Designing a nanobody against a Streptococcus suis MucBP domain-containing protein

Target, from the Streptococcus suis MucBP domain-containing protein: AHAPENGVVKEGEQTITYEYKEKVETPVVKTGSVVARYVIEGTEDEIADDKSVKPTDTPVDEPYGDTPPATITKDGKTYELVRTRTNEGDAPSNGTVVEGEQTITYEYKEKVETPV

Starting nanobody, numbered sequentially along the chain: DVQLVESGGGLVQAGGSLRVSCAASGRTSSINGMGWFRQAPGKEREFVAAITWRGGNTYYADSVKGRFTISRDSAKNTVYLQMNSLKPEDTAVYYCAANRRSYYDMLTNAEKYDYWGQGTQVTVSS

Modelled complex:
């Protein structure tokens, strides 16, 4: 009977072919990443390094969730969280992984004394 | 707005190598993916390669896998396409494009890209 197992021939003679058999096919798994970024409200000015919420080899459909810090300090200034941005190109802070990359954008405003 | 400027095109012998570059300027923090497309005379524009901006995930058309490499230099807001083992059928105008989304289906479909460069000619002679 035919066991065409081939295509599995490899270099090296490591393959001990006992009649073929059997390697279980491993499905191709689609993957994606999720990254969070921290910007000043209404701008693209970043006030902290990106955070990897899900790394690049995360399987598609895996749930993700992230909670941003309430405040960020940069250059002696304190910034307070305003919102998770929902513009085109922005991902929600909770969802599922899709193939490619999703970027969550958290917006912050500087905490300042309000003059009168 | 984002402006994209390609450079590095030229004439090269079959089997040779060439590196094209795409420099982005303007509101570049809104970019989440960048890609290369090409168009030969009389043919439709086709996907070549793409990269996600923050995670660096790369994707390639089957016709260029193993020969072309996309990379980025985030400090310079620049994307590169290293083209090795070039063939006459790689002759085309190569366009850089930028996308506010980086989902796979958005990166491989020219109609989903928001910003385009003017193109750079690559000619591979036999």
């Amino acid at each position: 009977a035919h066991a065409p197992e081939n295509g599995v021939v490899k270099e090296g003679e490591q393959t001990i072919t006992y009649e073929y058999k059997e390697k279980v096919e491993t499905p191709v798994v689609k993957t994606g990443s999720v990254v969070a970024r921290y910007v000043i409200e209404g701008t693209e000015d970043e006030i902290a390094d990106d955070k990897s919420v899900k790394p690049t080899d995360t399987p598609v459909d895996e749930p993700y969730g992230d909670t941003p810090p309430a405040t960020i300090t940069k250059d002696g200034k304190t910034y307070e969280l305003v919102r998770t941005r929902t513009n085109e190109g922005d991902a929600p802070s909770n969802g599922t992984v899709v193939e490619g990359e999703q970027t969550i954008t958290y917006e912050y405003k500087e905490k300042v004394e309000t003059p009168v | 707005d984002v402006q994209l400027v390609e450079s590095g095109g030229g004439l090269v012998q079959a089997g040779g190598s060439l590196r094209v570059s795409c420099a982005a300027s303007g509101r570049t923090s809104s970019i989440n993916g960048m890609g290369w497309f090409r168009q030969a005379p009389g043919k439709e524009r086709e996907f070549v390669a793409a990269i996600t901006w923050r995670g660096g995930n790369t994707y390639y058309a089957d016709s260029v896998k193993g020969r072309f490499t996309i990379s980025r230099d985030s400090a310079k807001n620049t994307v590169y396409l290293q083209m090795n083992s070039l063939k006459p059928e790689d002759t085309a105008v190569y366009y850089c494009a930028a996308n506010r989304r980086s989902y796979y289906d958005m990166l491989t479909n020219a109609e989903k890209y928001d910003y385009w460069g003017q193109g750079t000619q690559v000619t591979v002679s036999s």

All structures and binding effects described here are computed predictions, and none has been measured.

Problem 1. What does R101Q, in the nanobody's CDR3, do to the starting design?

Solution. Predicted affinity decreases sharply. The arginine lies against target E88 and G89, whereas the glutamine variant has no reliable pose. Losing a positive charge beside a glutamate may contribute.

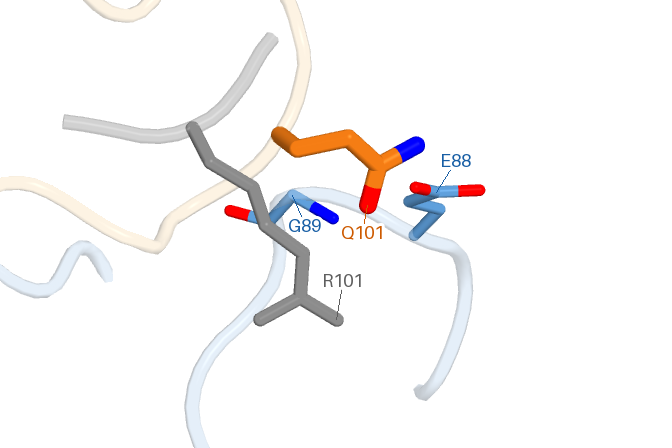
R101Q overlaid on the earlier pose, with the old side chain gray, the new one orange, and target E88 and G89 blue. The close-ups each come from a single predicted structure, whose polar contacts are dashed; a bond that most other predictions lack is treated as absent in the text.

Problem 2. How does R101K fare at the same position?

Solution. It ranks far lower than the start, which remains the best design so far. Lysine keeps the charge, yet the nanobody cannot be placed with confidence. Arginine's flat, branched tip may matter beside target E88 and G89.

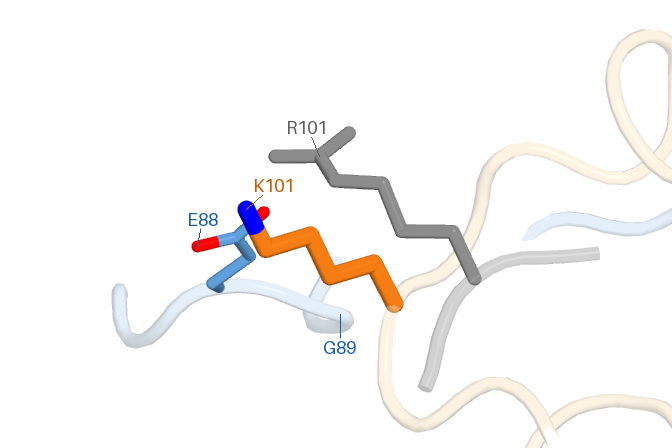
R101K overlaid on the earlier pose, with target E88 and G89.

Problem 3. What follows from S29F+N32F in CDR1?

Solution. The predicted effect is strongly negative. Binder S29 hydrogen-bonds to the backbone of target E44, and binder N32 grazes target G89, E101 and T103. The phenylalanines leave the pose uncertain, perhaps through crowding by either ring.

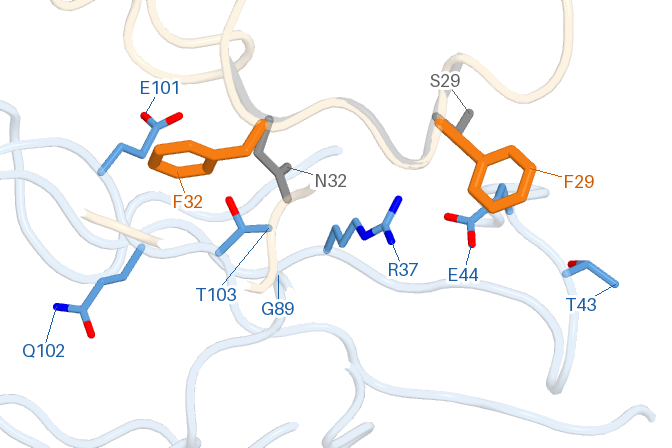
S29F+N32F overlaid on the earlier pose, with target residues including E44, G89 and E101.

Problem 4. What about S29G alone?

Solution. Predicted affinity increases, and this becomes the best design so far. Serine's contacts with target E44 give way to a hydrogen bond from the glycine backbone to target R37. Glycine's flexibility may permit that arrangement.

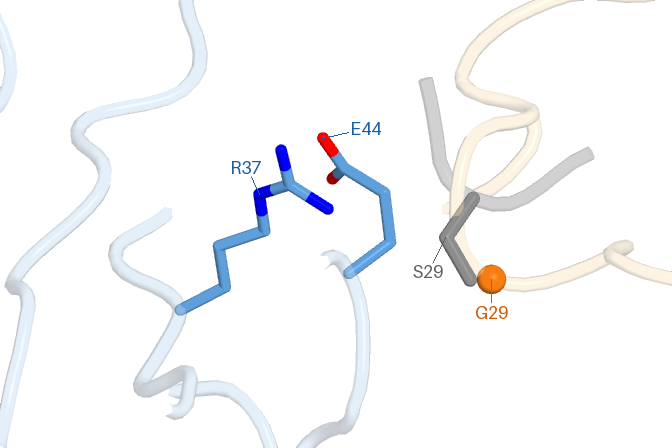
S29G with target R37 and E44.

Problem 5. With S29G in place, what does G55S+M106V, spanning CDR2 and CDR3, do?

Solution. The modelled interface improves, and both replacements carry forward. Binder position 55 keeps its backbone hydrogen bond to target E101 and trades one to target T56 for side-chain bonds to S33 and E101. Binder R54 gains packing against target E101, while binder R101 leaves target G89. Position 106 makes no lasting contact before or after, so the serine hydroxyl is a plausible cause, though this round does not isolate it.

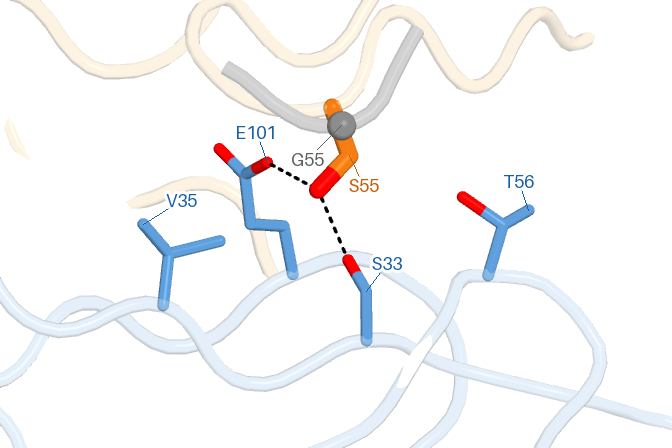
G55S with target S33, V35, T56 and E101.

Problem 6. How does Y103F in CDR3 compare with the best design so far?

Solution. It ranks far lower. Tyrosine rests against target V98 and Q102; phenylalanine instead forms a backbone hydrogen bond with target E101, which binder S102 lets go. New contacts with target T31 and E99 apparently do not compensate. The contacts leave the hydroxyl's role unexplained.

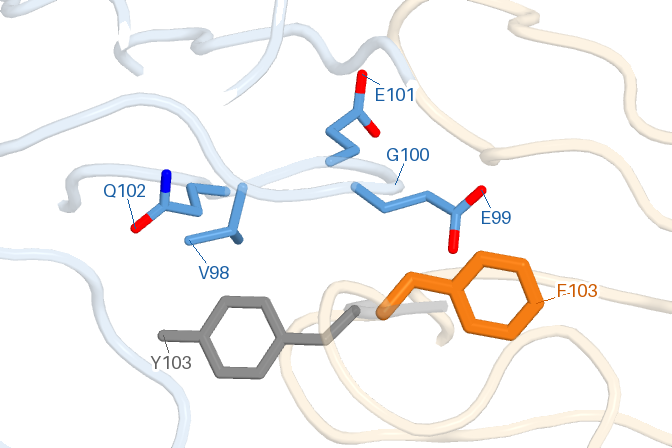
Y103F with target V98 through Q102.

Problem 7. What happens with the neighbouring replacement S102K?

Solution. The modelled interface deteriorates severely. Serine hydrogen-bonds to the backbone of target E101 through both its backbone and its hydroxyl, while lysine only brushes target E88 and G89. The nanobody shifts, and its R101 loses a salt bridge to target E88 and approaches the positively charged target R37 and R85. Lysine is probably too long here.

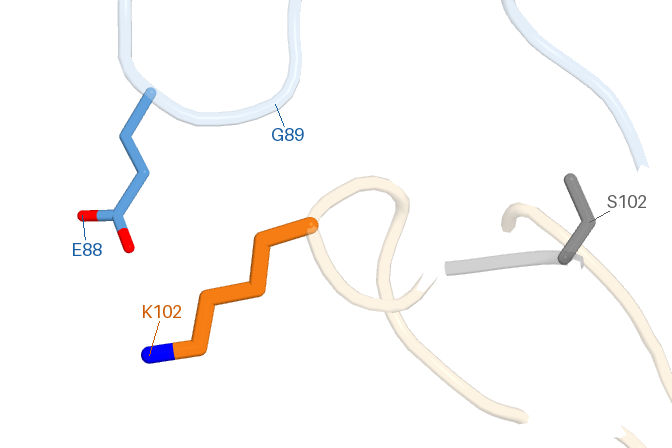
S102K with target E88 and G89, the old binder overlaid on the new pose.

Problem 8. What is the effect of G29S+S55G, restoring two starting residues?

Solution. Predicted affinity decreases steeply. No dependable pose remains without the residues that bonded to target R37, S33 and E101. The variant differs from the start only by M106V, which thus seems insufficient alone.

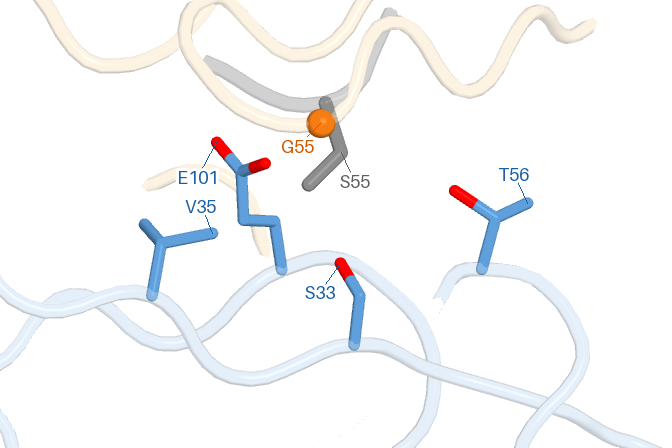
S55G with target S33, V35, T56 and E101.

Problem 9. How does R54G+N57Q in CDR2 fare?

Solution. It is expected to hurt greatly, and the pose becomes uncertain. Binder R54 forms salt bridges with target E46 and D50 and lies against V35, R37 and E101. Binder N57 hydrogen-bonds to target S33, T56 and G100. Losing the salt bridges is a likely cost, but the two replacements cannot be separated.

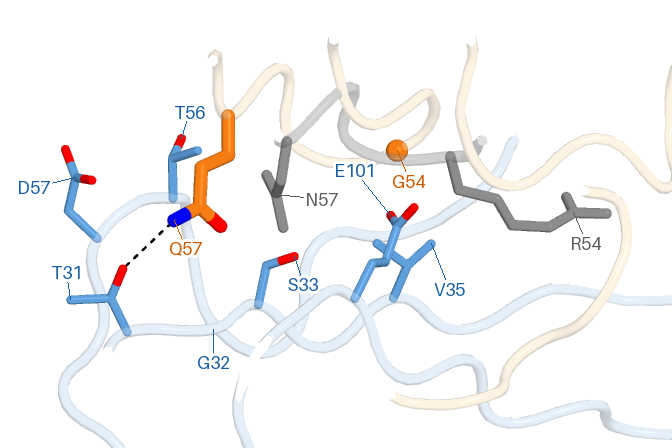
R54G+N57Q with target residues including S33, V35, T56 and E101.

Problem 10. What does R100F in CDR3 do?

Solution. The design ranks far lower. Arginine forms a salt bridge with target E88, while the uncharged ring finds no stable partner. The nanobody moves, and its S102 loses its hydrogen bonds to target E101, suggesting that the arginine helps position CDR3.

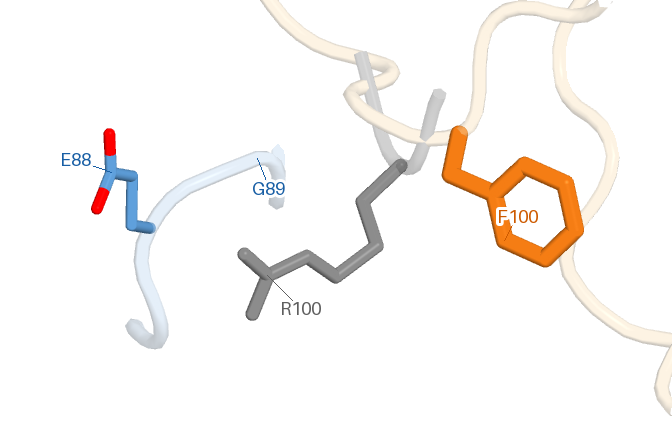
R100F with target E88 and G89.

Problem 11. What comes of N32Y+T52H, in CDR1 and CDR2?

Solution. A large decrease in predicted affinity follows, with no trustworthy pose. Binder T52 sits against target G100 and E101, and binder N32 skims the same glutamate. Either larger side chain may lack room.

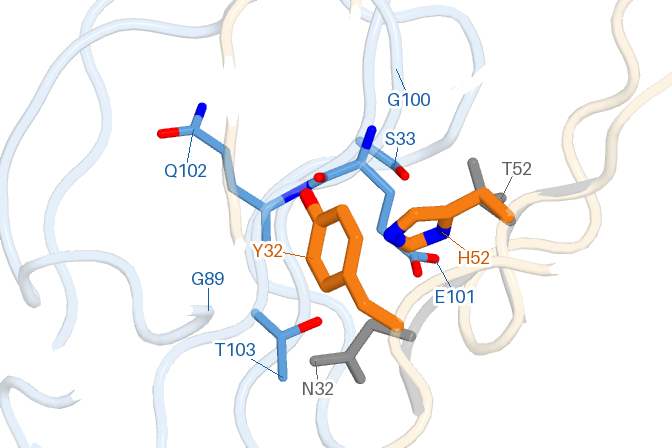
N32Y+T52H overlaid on the earlier pose, with target residues including G100, E101 and T103.

Problem 12. How does Y104R in CDR3 compare?

Solution. Predicted affinity is essentially unchanged, and the replacement is not kept. Arginine preserves the backbone hydrogen bond and packing with target E99 and adds a salt bridge to it, while binder N57 loses its bond to target T56. The shared contacts may matter more than charge.

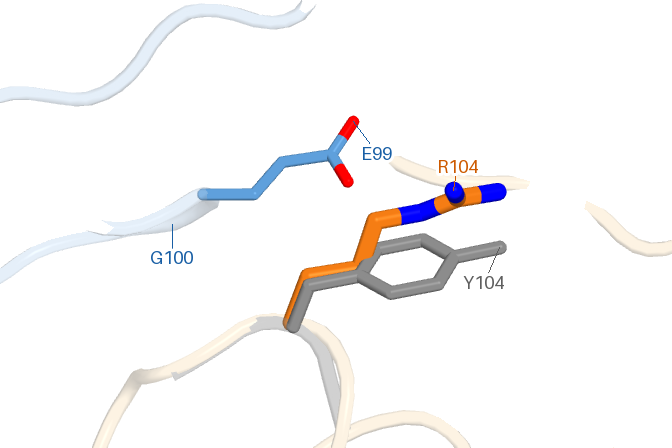
Y104R with target E99 and G100.

Problem 13. What happens with G29F+S55G, in CDR1 and CDR2?

Solution. The predicted effect is strongly negative, and the nanobody has no reliable placement. A ring arrives where glycine bonded to target R37, and the hydroxyl serving target S33 and E101 disappears. Either change could be responsible.

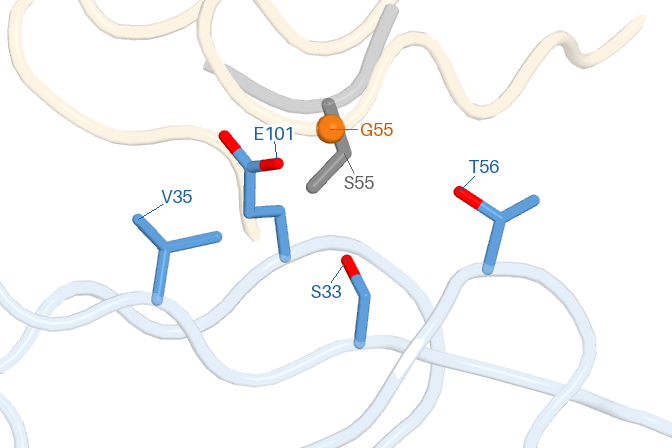
S55G with target S33, V35, T56 and E101.

Problem 14. What about S30Y+N32Y in CDR1?

Solution. This pair ranks far lower. Binder S30 rests on target E44, and binder N32 lightly touches target G89, E101 and T103. The tyrosines leave the pose unresolved, again suggesting that CDR1 accommodates rings poorly.

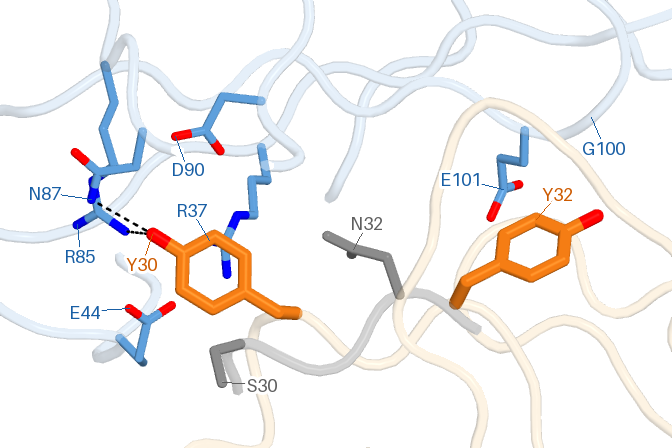
S30Y+N32Y with target residues including R37, E44 and E101.

Problem 15. What does N57I in CDR2 do?

Solution. It is expected to help and joins the best design so far. Asparagine's hydrogen bonds to target S33, T56 and G100 vanish, while packing against T56 remains. Isoleucine may suit the threonine's methyl group and shed water more easily, although the contacts alone do not explain the gain.

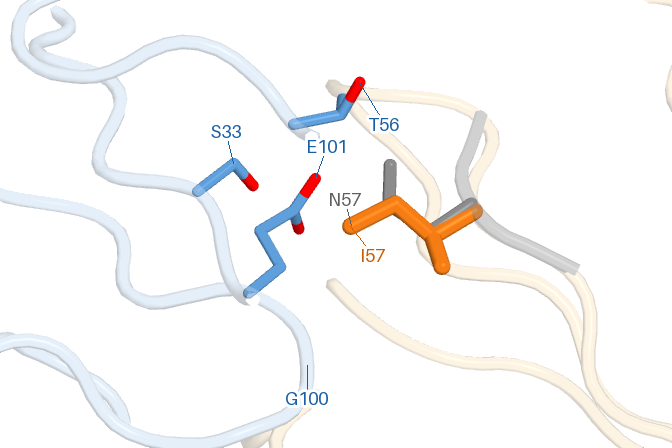
N57I with target S33, T56, G100 and E101.

Problem 16. With N57I included, how does R100G in CDR3 fare?

Solution. The modelled interface deteriorates sharply. Arginine here lies against target E88, whereas glycine holds no lasting contact. Despite some new CDR2 packing, binder Y59 releases target G100 and binder S102 loses its backbone pairing with target E101. As in round 10, the arginine appears to support contacts beyond its own.

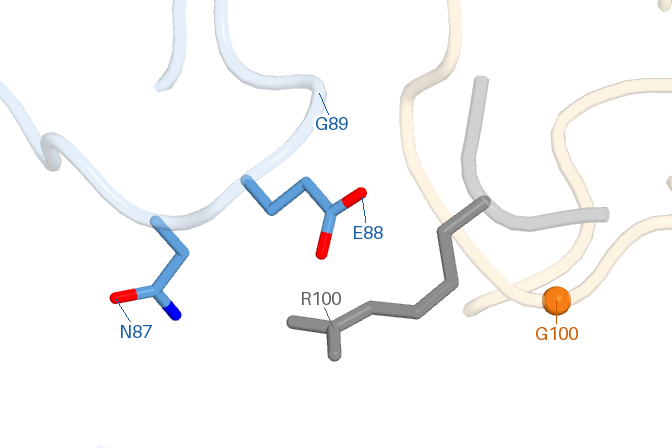
R100G with target N87, E88 and G89.

The best design overall carries S29G+G55S+N57I+M106V. It ranks far higher than the start, and its interface is predicted with confidence.

Final sequence: DVQLVESGGGLVQAGGSLRVSCAASGRTGSINGMGWFRQAPGKEREFVAAITWRSGITYYADSVKGRFTISRDSAKNTVYLQMNSLKPEDTAVYYCAANRRSYYDVLTNAEKYDYWGQGTQVTVSS

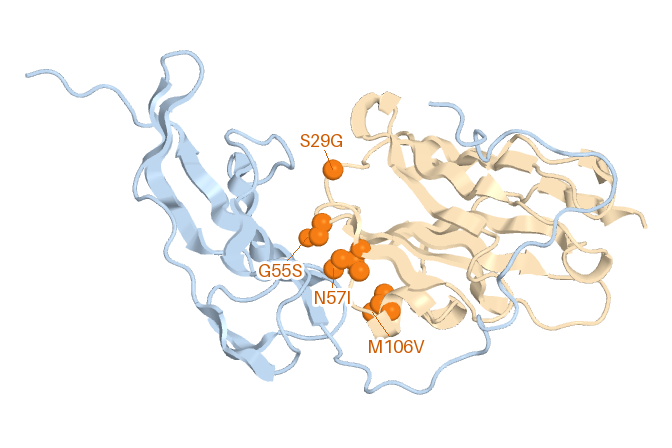
The final complex, with the target pale blue, the binder pale orange, and side chains that differ from the start as orange spheres.

The predictions favor a binder that surrounds target E101 with hydrogen bonds, using small hydroxyl side chains at binder T52, S55 and S102. In CDR3, the backbone of residues 102 to 104 pairs with target E99 and E101. Tyrosine is preferred to phenylalanine at 103, while 104 accepts tyrosine or arginine.

They also favor arginines facing acidic patches: binder R54 at target E46 and D50, and binder R100 and R101 at target E88. Binder G29 near target R37, a nonpolar I57 against target T56, and Y59 against target G100 round out the modelled interface.

The changes to avoid, on these predictions, are replacing those arginines (even with lysine at 101), putting a long side chain at 102, and adding rings at binder positions 29, 30, 32 or 52. The evidence on those rings, and on positions 54 and 55, comes only from paired replacements.